Editing a minibinder against an anti-sigma factor antagonist

The target was an anti-sigma factor antagonist from Streptosporangiaceae, or possibly a single domain of it.

Target sequence: MDPLHLTTSHRDGTVTVAVSGELDIATTELLRSHLLTLLREACGAPQASMIIEVSRLSFIDAAGLGILISVYNHAQRQHTPLRIAGVPPAMRRLLRITGLDGRLA

Starting minibinder sequence: HDEEELTEEELEKILDKFEEIINKARKFLEKKGFKPYRIPFLQVRLKTGEMRLALTYENENGNEVIVELKFENGKLEIKMKLIKN

Folding the sequences together gives this model.
């Protein structure tokens, strides 16, 4: 198993979380907790935004996608721009085919 | 080398087949009164392109159909299972 690893960086009001390793039902709560903490810290900051960079993920399942969608929706409710970056085009197509593409960018 | 990595073009061909199969199954199942029932099962190995997918449909009687697609080791497998309840 390739453990989930998160790297957080800040630049000009944007927080970027780079996600590597395996995002599955066993690791989704770790990611969810980290991302929600960052969103809470950004709440009320007018220029804050978030990027979740997933180009280094090695594995993802539906539970992991559900957490990303949930965090995206949370960001929308608090008016913090959030996007998911680094999704391979083939993965975006698979998400569309399965109806899991929701509101992911 | 015995390469197991897929080019982007090869992966797109596999996804063309996935989409074709899923669309045909959806159209057939909807005509039989089945609707999407659960969040799809999905697992993706992003480095190798291995994928597993299961779509579940249910009708008003609680009968379920599971459409399973798997791409592993360069092979596509497709199963359709009916579960009567």
């Amino acid at each position: 198993m390739d453990p989930l690893h998160l790297t957080t960086s800040h630049r000009d009001g944007t927080v970027t979380v780079a996600v590597s390793g395996e995002l599955d039902i066993a690791t989704t709560e770790l990611l969810r907790s980290h991302l929600l903490t960052l969103l809470r810290e950004a709440c009320g900051a007018p220029q804050a935004s978030m990027i979740i960079e997933v180009s280094r993920l090695s594995f993802i399942d539906a539970a992991g996608l559900g957490i990303l969608i949930s965090v995206y929706n949370h960001a929308q409710r608090q008016h913090t721009p959030l996007r998911i970056a680094g999704v391979p085009p083939a993965m975006r197509r698979l998400l569309r085919i399965t109806g899991l593409d929701g509101r992911l960018a | 080398h015995d390469e197991e990595e897929l080019t982007e073009e090869e992966l797109e061909k596999i996804l063309d087949k996935f989409e074709e199969i899923i669309n045909k199954a959806r159209k057939f199942l909807e005509k039989k009164g089945f609707k999407p029932y659960r969040i799809p099962f999905l697992q993706v190995r992003l480095k190798t392109g291995e994928m597993r997918l299961a779509l579940t449909y249910e009708n008003e009687n609680g009968n379920e159909v599971i459409v399973e697609l798997k791409f592993e080791n360069g092979k596509l497998e497709i199963k359709m299972k009916l579960i009567k309840n």

Every structure and binding outcome here was predicted from models of the two proteins together, and none was measured.

The first mutant carried V44I, in the binder's second strand. In silico, the edit raised affinity for the target. Valine had made a backbone hydrogen bond with target I60, and isoleucine kept it while also reaching target A90 and L94. One extra carbon probably let the side chain cover more of this nonpolar patch, with a branched shape that still suited a strand. Nearby, binder L42 and Q43 gained contact with target D61, though the binder's first helix loosened its hold on target R93 and L94. This mutant became the parent sequence, the base for further edits.

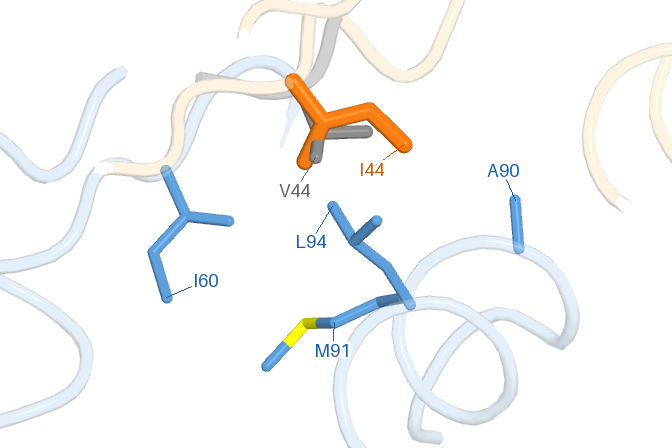
V44I, with the old side chain in gray, the new one in orange, and target I60, A90, M91 and L94 in blue. These views use one predicted model apiece and draw its polar contacts as dashes; the text follows the consensus of the predictions, so the two can differ.

The I44W mutant was built from that parent sequence and was predicted to be the weaker binder. Tryptophan kept the backbone bond and isoleucine's other contacts, and added target M91, while binder L42 lost touch with target D61. Its large double ring may have fitted awkwardly beside the paired strands, although the contacts did not clearly explain the loss. I44 stayed.

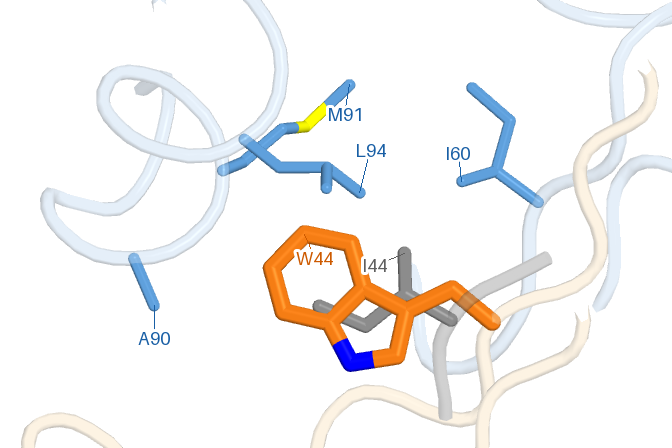
I44W beside target I60, A90, M91 and L94.

I44F was expected to leave the binder about as able to bind the target as before. Phenylalanine also added target M91 to the contacts with I60, A90 and L94, and binder Q43 lost its contact with target D61. The site apparently had room for a single ring, but touching more of the target brought no clear benefit. The parent sequence kept isoleucine.

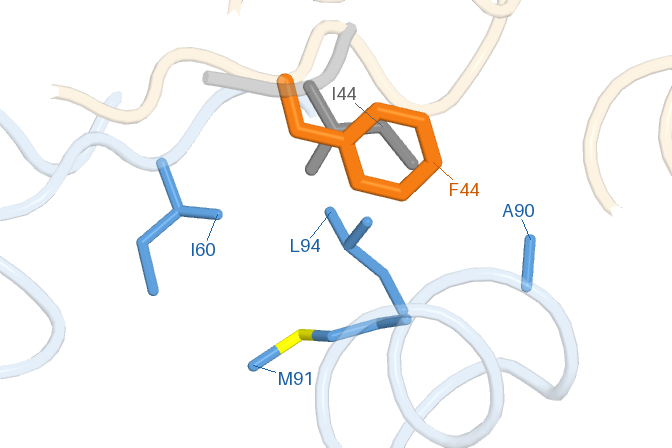
I44F beside target I60, A90, M91 and L94.

In silico, E19K/L46D sharply lowered affinity for the target and was dropped. The mutant could not be placed reliably on the target, so only the old contacts offered clues. Binder E19, in the first helix, had formed salt bridges with target R93 and R96, and lysine would bring a positive charge toward those arginines. Binder L46, in the loop after the second strand, had rested against target L57, S58 and P88, where aspartate would put a charge on a largely nonpolar surface. Either edit could have done the damage.

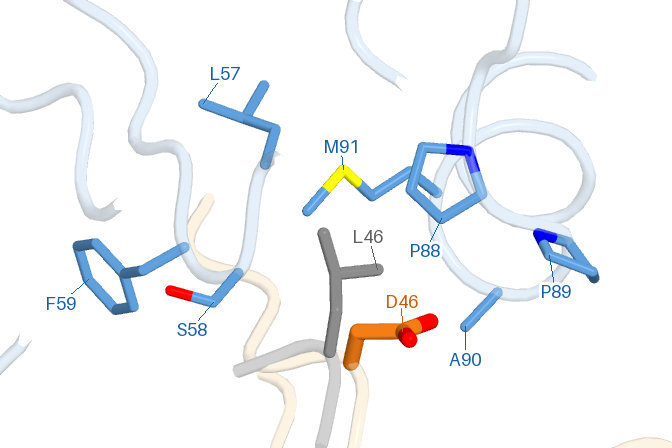
L46D with nearby target residues, including L57, S58, P88 and M91.

The L11F/E12T/L46H/L55H mutant was modelled as a far weaker binder than the parent sequence, and was set aside. It too lacked a trustworthy bound structure. In the binder's first helix, L11 had touched target A90 and E12 had paired with target R93, a salt bridge that threonine cannot make. The histidines put polar rings in place of binder L46, by target L57 and P88, and third-strand L55, which had grazed target T98. The four effects could not be separated.

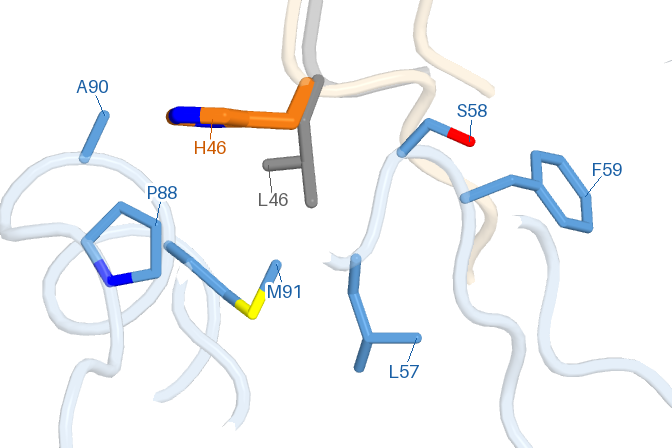
L46H among target L57, S58, F59, P88, A90 and M91.

Q43S/I44L, a pair of edits in the second strand, was predicted to leave the binder better able to bind the target. Serine lay against target F59 and D61, as glutamine had. Leucine retained the backbone bond to target I60 and the contacts with A90 and L94, and extended to M91. A smaller, less flexible side chain at 43 or a differently shaped one at 44 might have helped, and this mutant alone could not say which. Both edits entered the parent sequence.

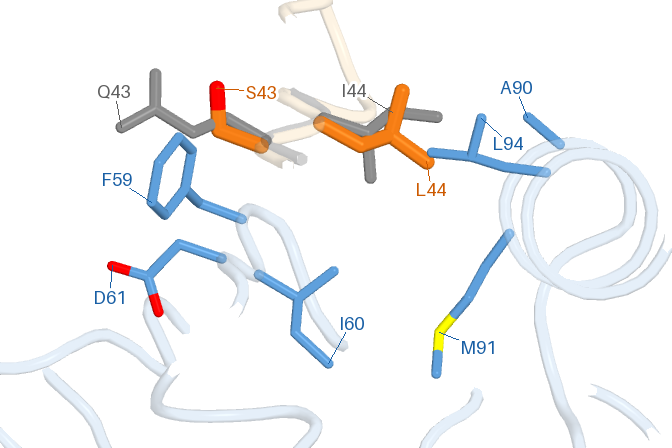
Q43S/I44L with target F59, I60, D61, A90, M91 and L94.

In the calculations, L55Q lowered affinity for the target. This leucine in the binder's third strand had only brushed target T98, and glutamine made no lasting contact at all. Binder L15 and P40 picked up target L94 and T98, respectively, without making up the difference. Leucine may have mattered for supporting the binder's own fold or keeping the rim of the interface nonpolar. It was retained.

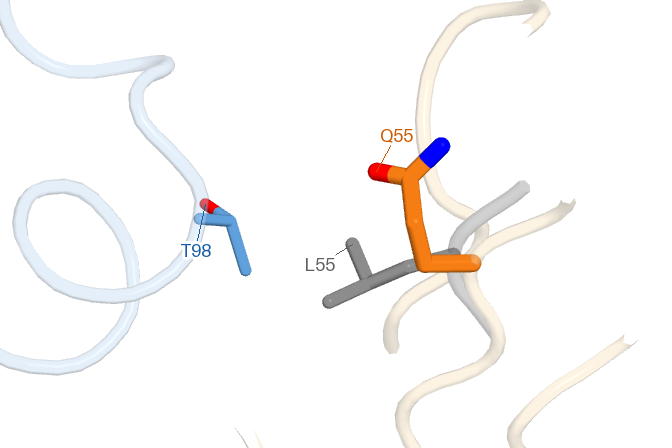
L55Q near target T98.

The E19N/L42P/S43E/L53A mutant came out as a much weaker binder in the prediction and went no further. No dependable complex emerged. In the second strand, binder L42 had touched target D61 and L94 and shared a backbone hydrogen bond with A62. Proline lacks a backbone amide hydrogen and could have disrupted that pairing. The other edits were suspect too: S43E put an acid near target D61, E19N removed the charge facing target R93 and R96, and L53A shortened a third-strand side chain that had met target T98.

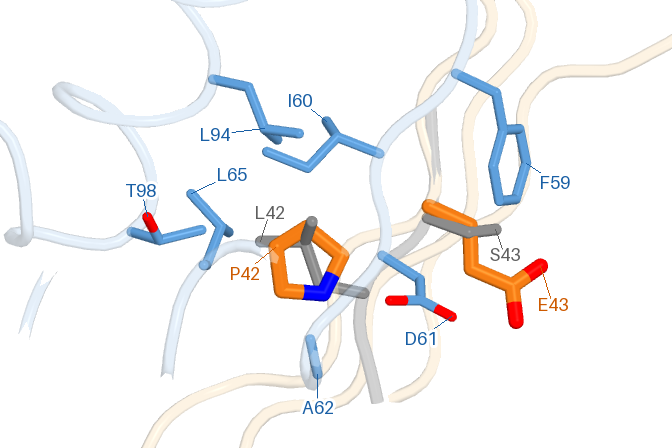
L42P/S43E with target residues including F59, D61, A62, L65 and L94.

R45E, in the second strand, was expected to leave the binder less able to bind the target. Arginine had formed a salt bridge with target E22 while leaning on F59. Glutamate still touched F59, but set a negative charge beside E22. Exchanging attraction for repulsion was the likely cause, and a new salt bridge between binder K47 and target D2 did not rescue the mutant. R45 stayed.

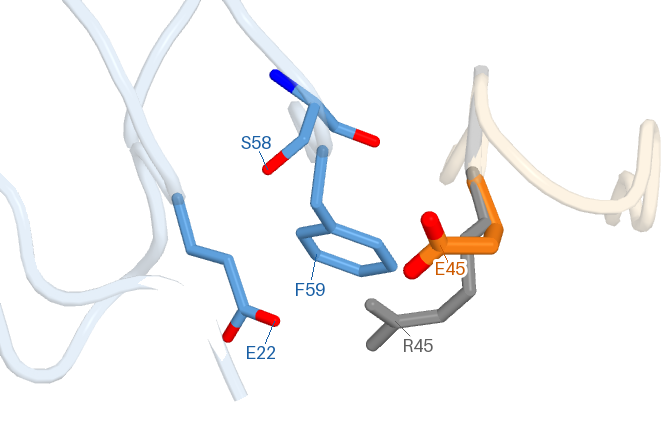
R45E beside target E22, S58 and F59.

In silico, E8D/L44M/R45E/L53V greatly reduced affinity for the target. Shortening binder E8, in the first helix, removed its contact with target P89. Methionine at 44 and valine at 53 kept the target partners of the leucines they replaced, while E45 again faced the like charge of target E22. Binder L42 also lost target L94, and binder L46 lost target L57. Since R45E had hurt on its own, it probably contributed, with the other edits deepening the loss. None was kept.

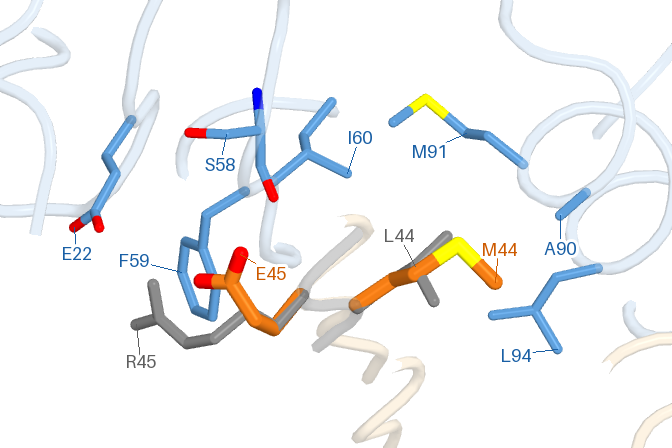
L44M/R45E with target residues including E22, F59, I60, M91 and L94.

The L44I mutant was predicted to be neither clearly stronger nor weaker than the parent sequence, which stayed as it was. Isoleucine gave up target M91 but held the backbone bond to I60 and the contacts with A90 and L94. With the two side chains roughly interchangeable here, the earlier gain from Q43S/I44L seemed to owe more to serine, though its unchanged contacts did not show why.

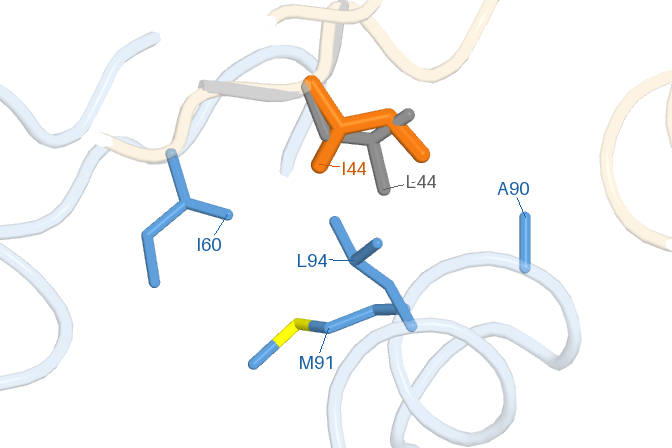
L44I beside target I60, A90, M91 and L94.

L44I/L46F/F71Y/I78A was computed to make the binder better able to bind the target. In the loop, binder L46 had touched target L57, S58 and P88. Phenylalanine kept those contacts and the backbone bond to S58, and spread across target F59, I60, A90 and M91 as well. Binder I44 stayed bonded to target I60, its side chain now meeting only L94. Positions 71 and 78, in the binder's fourth and fifth strands, had no persistent target contact before or after. An aromatic ring filling a hydrophobic pocket was the most plausible explanation, but L46F was not tested alone. All four edits passed into the parent sequence.

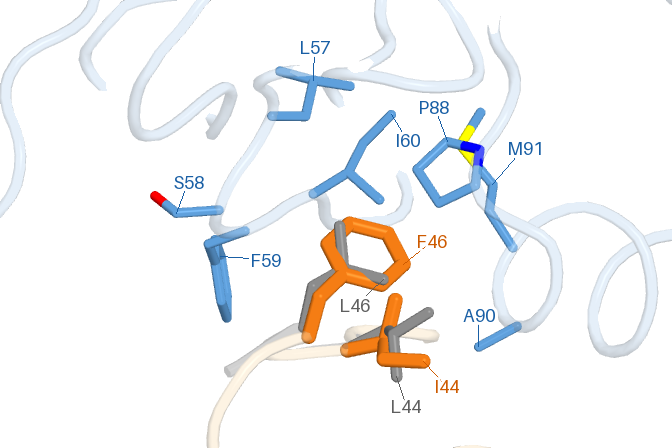
L44I/L46F with target L57, S58, F59, I60, P88, A90 and M91.

In the models, F46L/L53Y lowered affinity for the target by a wide margin and was discarded. Leucine at 46 held on to target L57, S58, P88 and M91 but lost F59, I60 and A90. Tyrosine at 53 touched target T98, just as leucine had. The result fitted the idea that the phenylalanine ring was valuable, although a bulky tyrosine in the third strand could have carried its own cost.

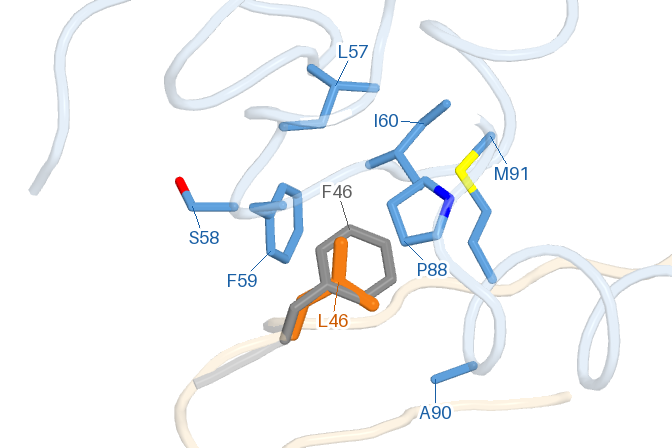
F46L among target L57, S58, F59, I60, P88, A90 and M91.

The D16Q/F41Y/L42I/F46R mutant was predicted to be by far the weaker binder, so the parent sequence stood. Arginine at 46 made hydrogen bonds to the backbone of target S55 and L57 and stayed against S58 and P88, but abandoned the rest of the pocket. In the first helix, D16Q reduced a salt bridge with target R93 to a glancing contact. In the second strand, binder Y41 settled more firmly against target A62, and I42 added target T98. These new contacts apparently could not repay the loss of nonpolar burial and charge pairing.

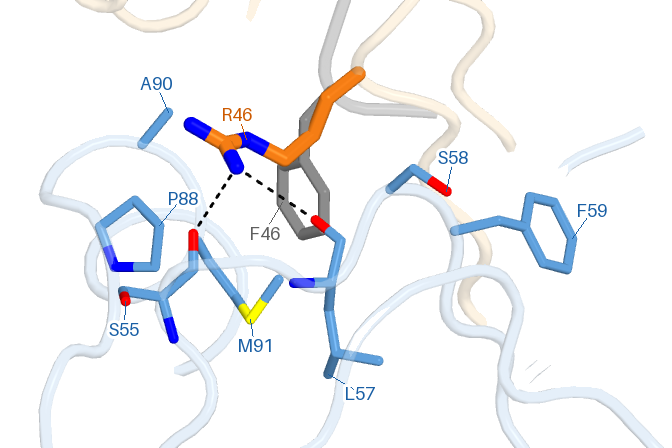
F46R with target residues including S55, L57, S58 and P88.

L15V/S43Y/F46S/L55V was expected to leave the binder much less able to bind the target, and was not carried forward. Serine at 46 hydrogen bonded to the backbone of target S58 but made none of the ring's nonpolar contacts. The shorter valines withdrew binder position 15, in the first helix, from target I97 and position 55 from target T98. Tyrosine at 43 kept serine's partners, target F59 and D61. Thinner hydrophobic coverage at several sites was a reasonable explanation.

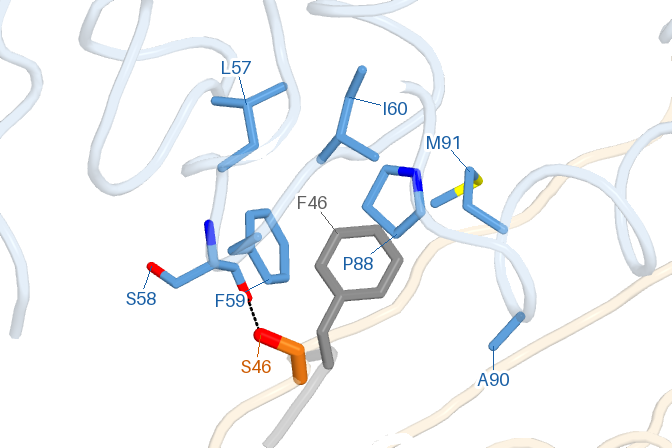
F46S among target L57, S58, F59, I60, P88, A90 and M91.

In silico, N63E did not appreciably alter affinity for the target. Neither asparagine nor glutamate at this position in the binder's fourth strand made a consistent contact with the target, so the added charge was presumably too distant to matter. The parent sequence kept N63.

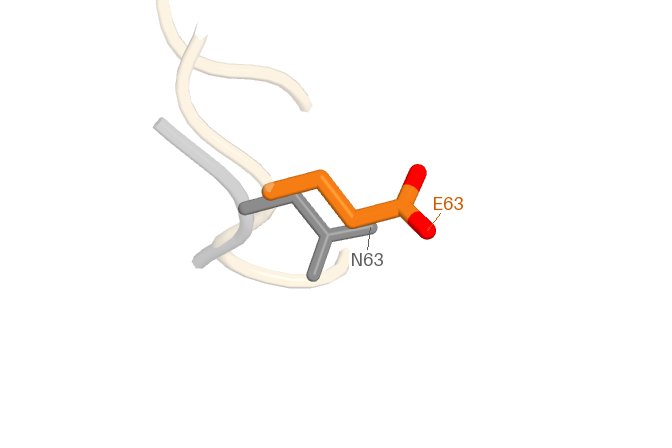
N63E, with no target residue close enough to be drawn.

The L15N/E19Q/I44Y/R45N mutant was built from the same parent sequence and was modelled as a far weaker binder. E19Q and R45N removed salt bridges with target R93 and E22, respectively. Asparagine at 15 gained a hydrogen bond to the backbone of target A90 but lost I97, and tyrosine at 44 kept its backbone bond to target I60 but lost L94. Both helix and strand thus gave up charged and nonpolar contacts, so no single edit could be blamed, and none was adopted.

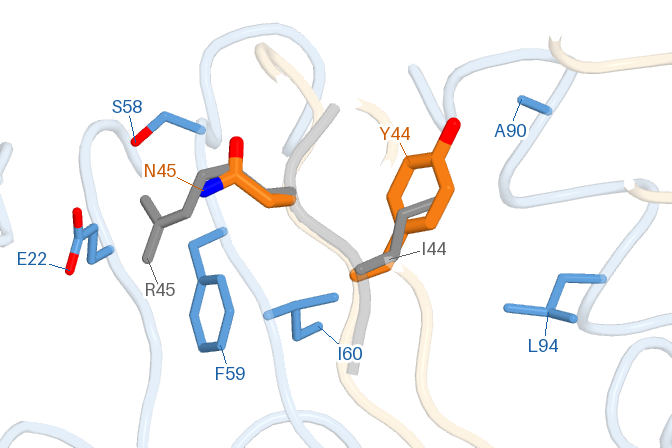
I44Y/R45N with target E22, S58, F59, I60, A90 and L94.

The best design overall came from the L44I/L46F/F71Y/I78A mutant. It differed from the start by Q43S/V44I/L46F/F71Y/I78A and was predicted to bind far better, with a confidently modelled interface.

Final sequence: HDEEELTEEELEKILDKFEEIINKARKFLEKKGFKPYRIPFLSIRFKTGEMRLALTYENENGNEVIVELKYENGKLEAKMKLIKN

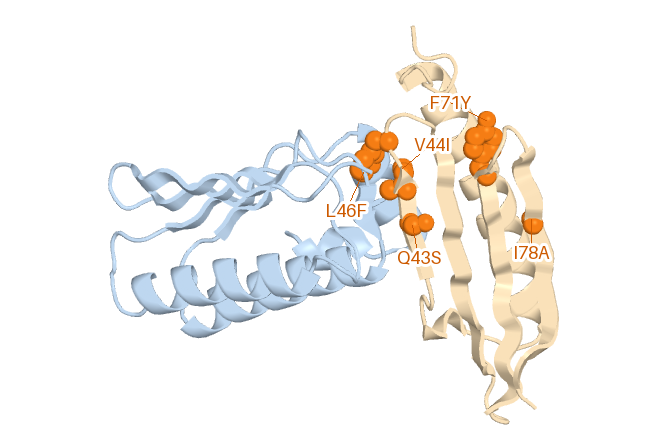
The final complex, with the target in pale blue, the binder in pale orange, and side chains that differ from the start as orange spheres.

The predictions favored a binder that laid a strand alongside the target's own, with backbone hydrogen bonds from binder positions 42, 44 and 46 to target A62, I60 and S58. Along it, leucine at 42 covered target L65 and L94, and position 44 did best with isoleucine, leucine or phenylalanine. Phenylalanine appeared to suit position 46, in the pocket lined by target L57, F59, P88 and M91, and a small serine appeared to suit 43, though both arrived with other edits. Arginine at 45 supplied a positive charge opposite target E22. On the binder's first helix, the favored design kept acidic E12, D16 and E19 around target R93, with nonpolar L11 and L15 against target A90, and it retained L53 and L55 near target T98.

Single edits argued against tryptophan at binder position 44, an acid at 45 and glutamine at 55. With less certainty, because the edits came in groups, the predictions also disfavored polar or charged residues at 46, proline in the pairing strand, and removing the helix's acids that faced target R93.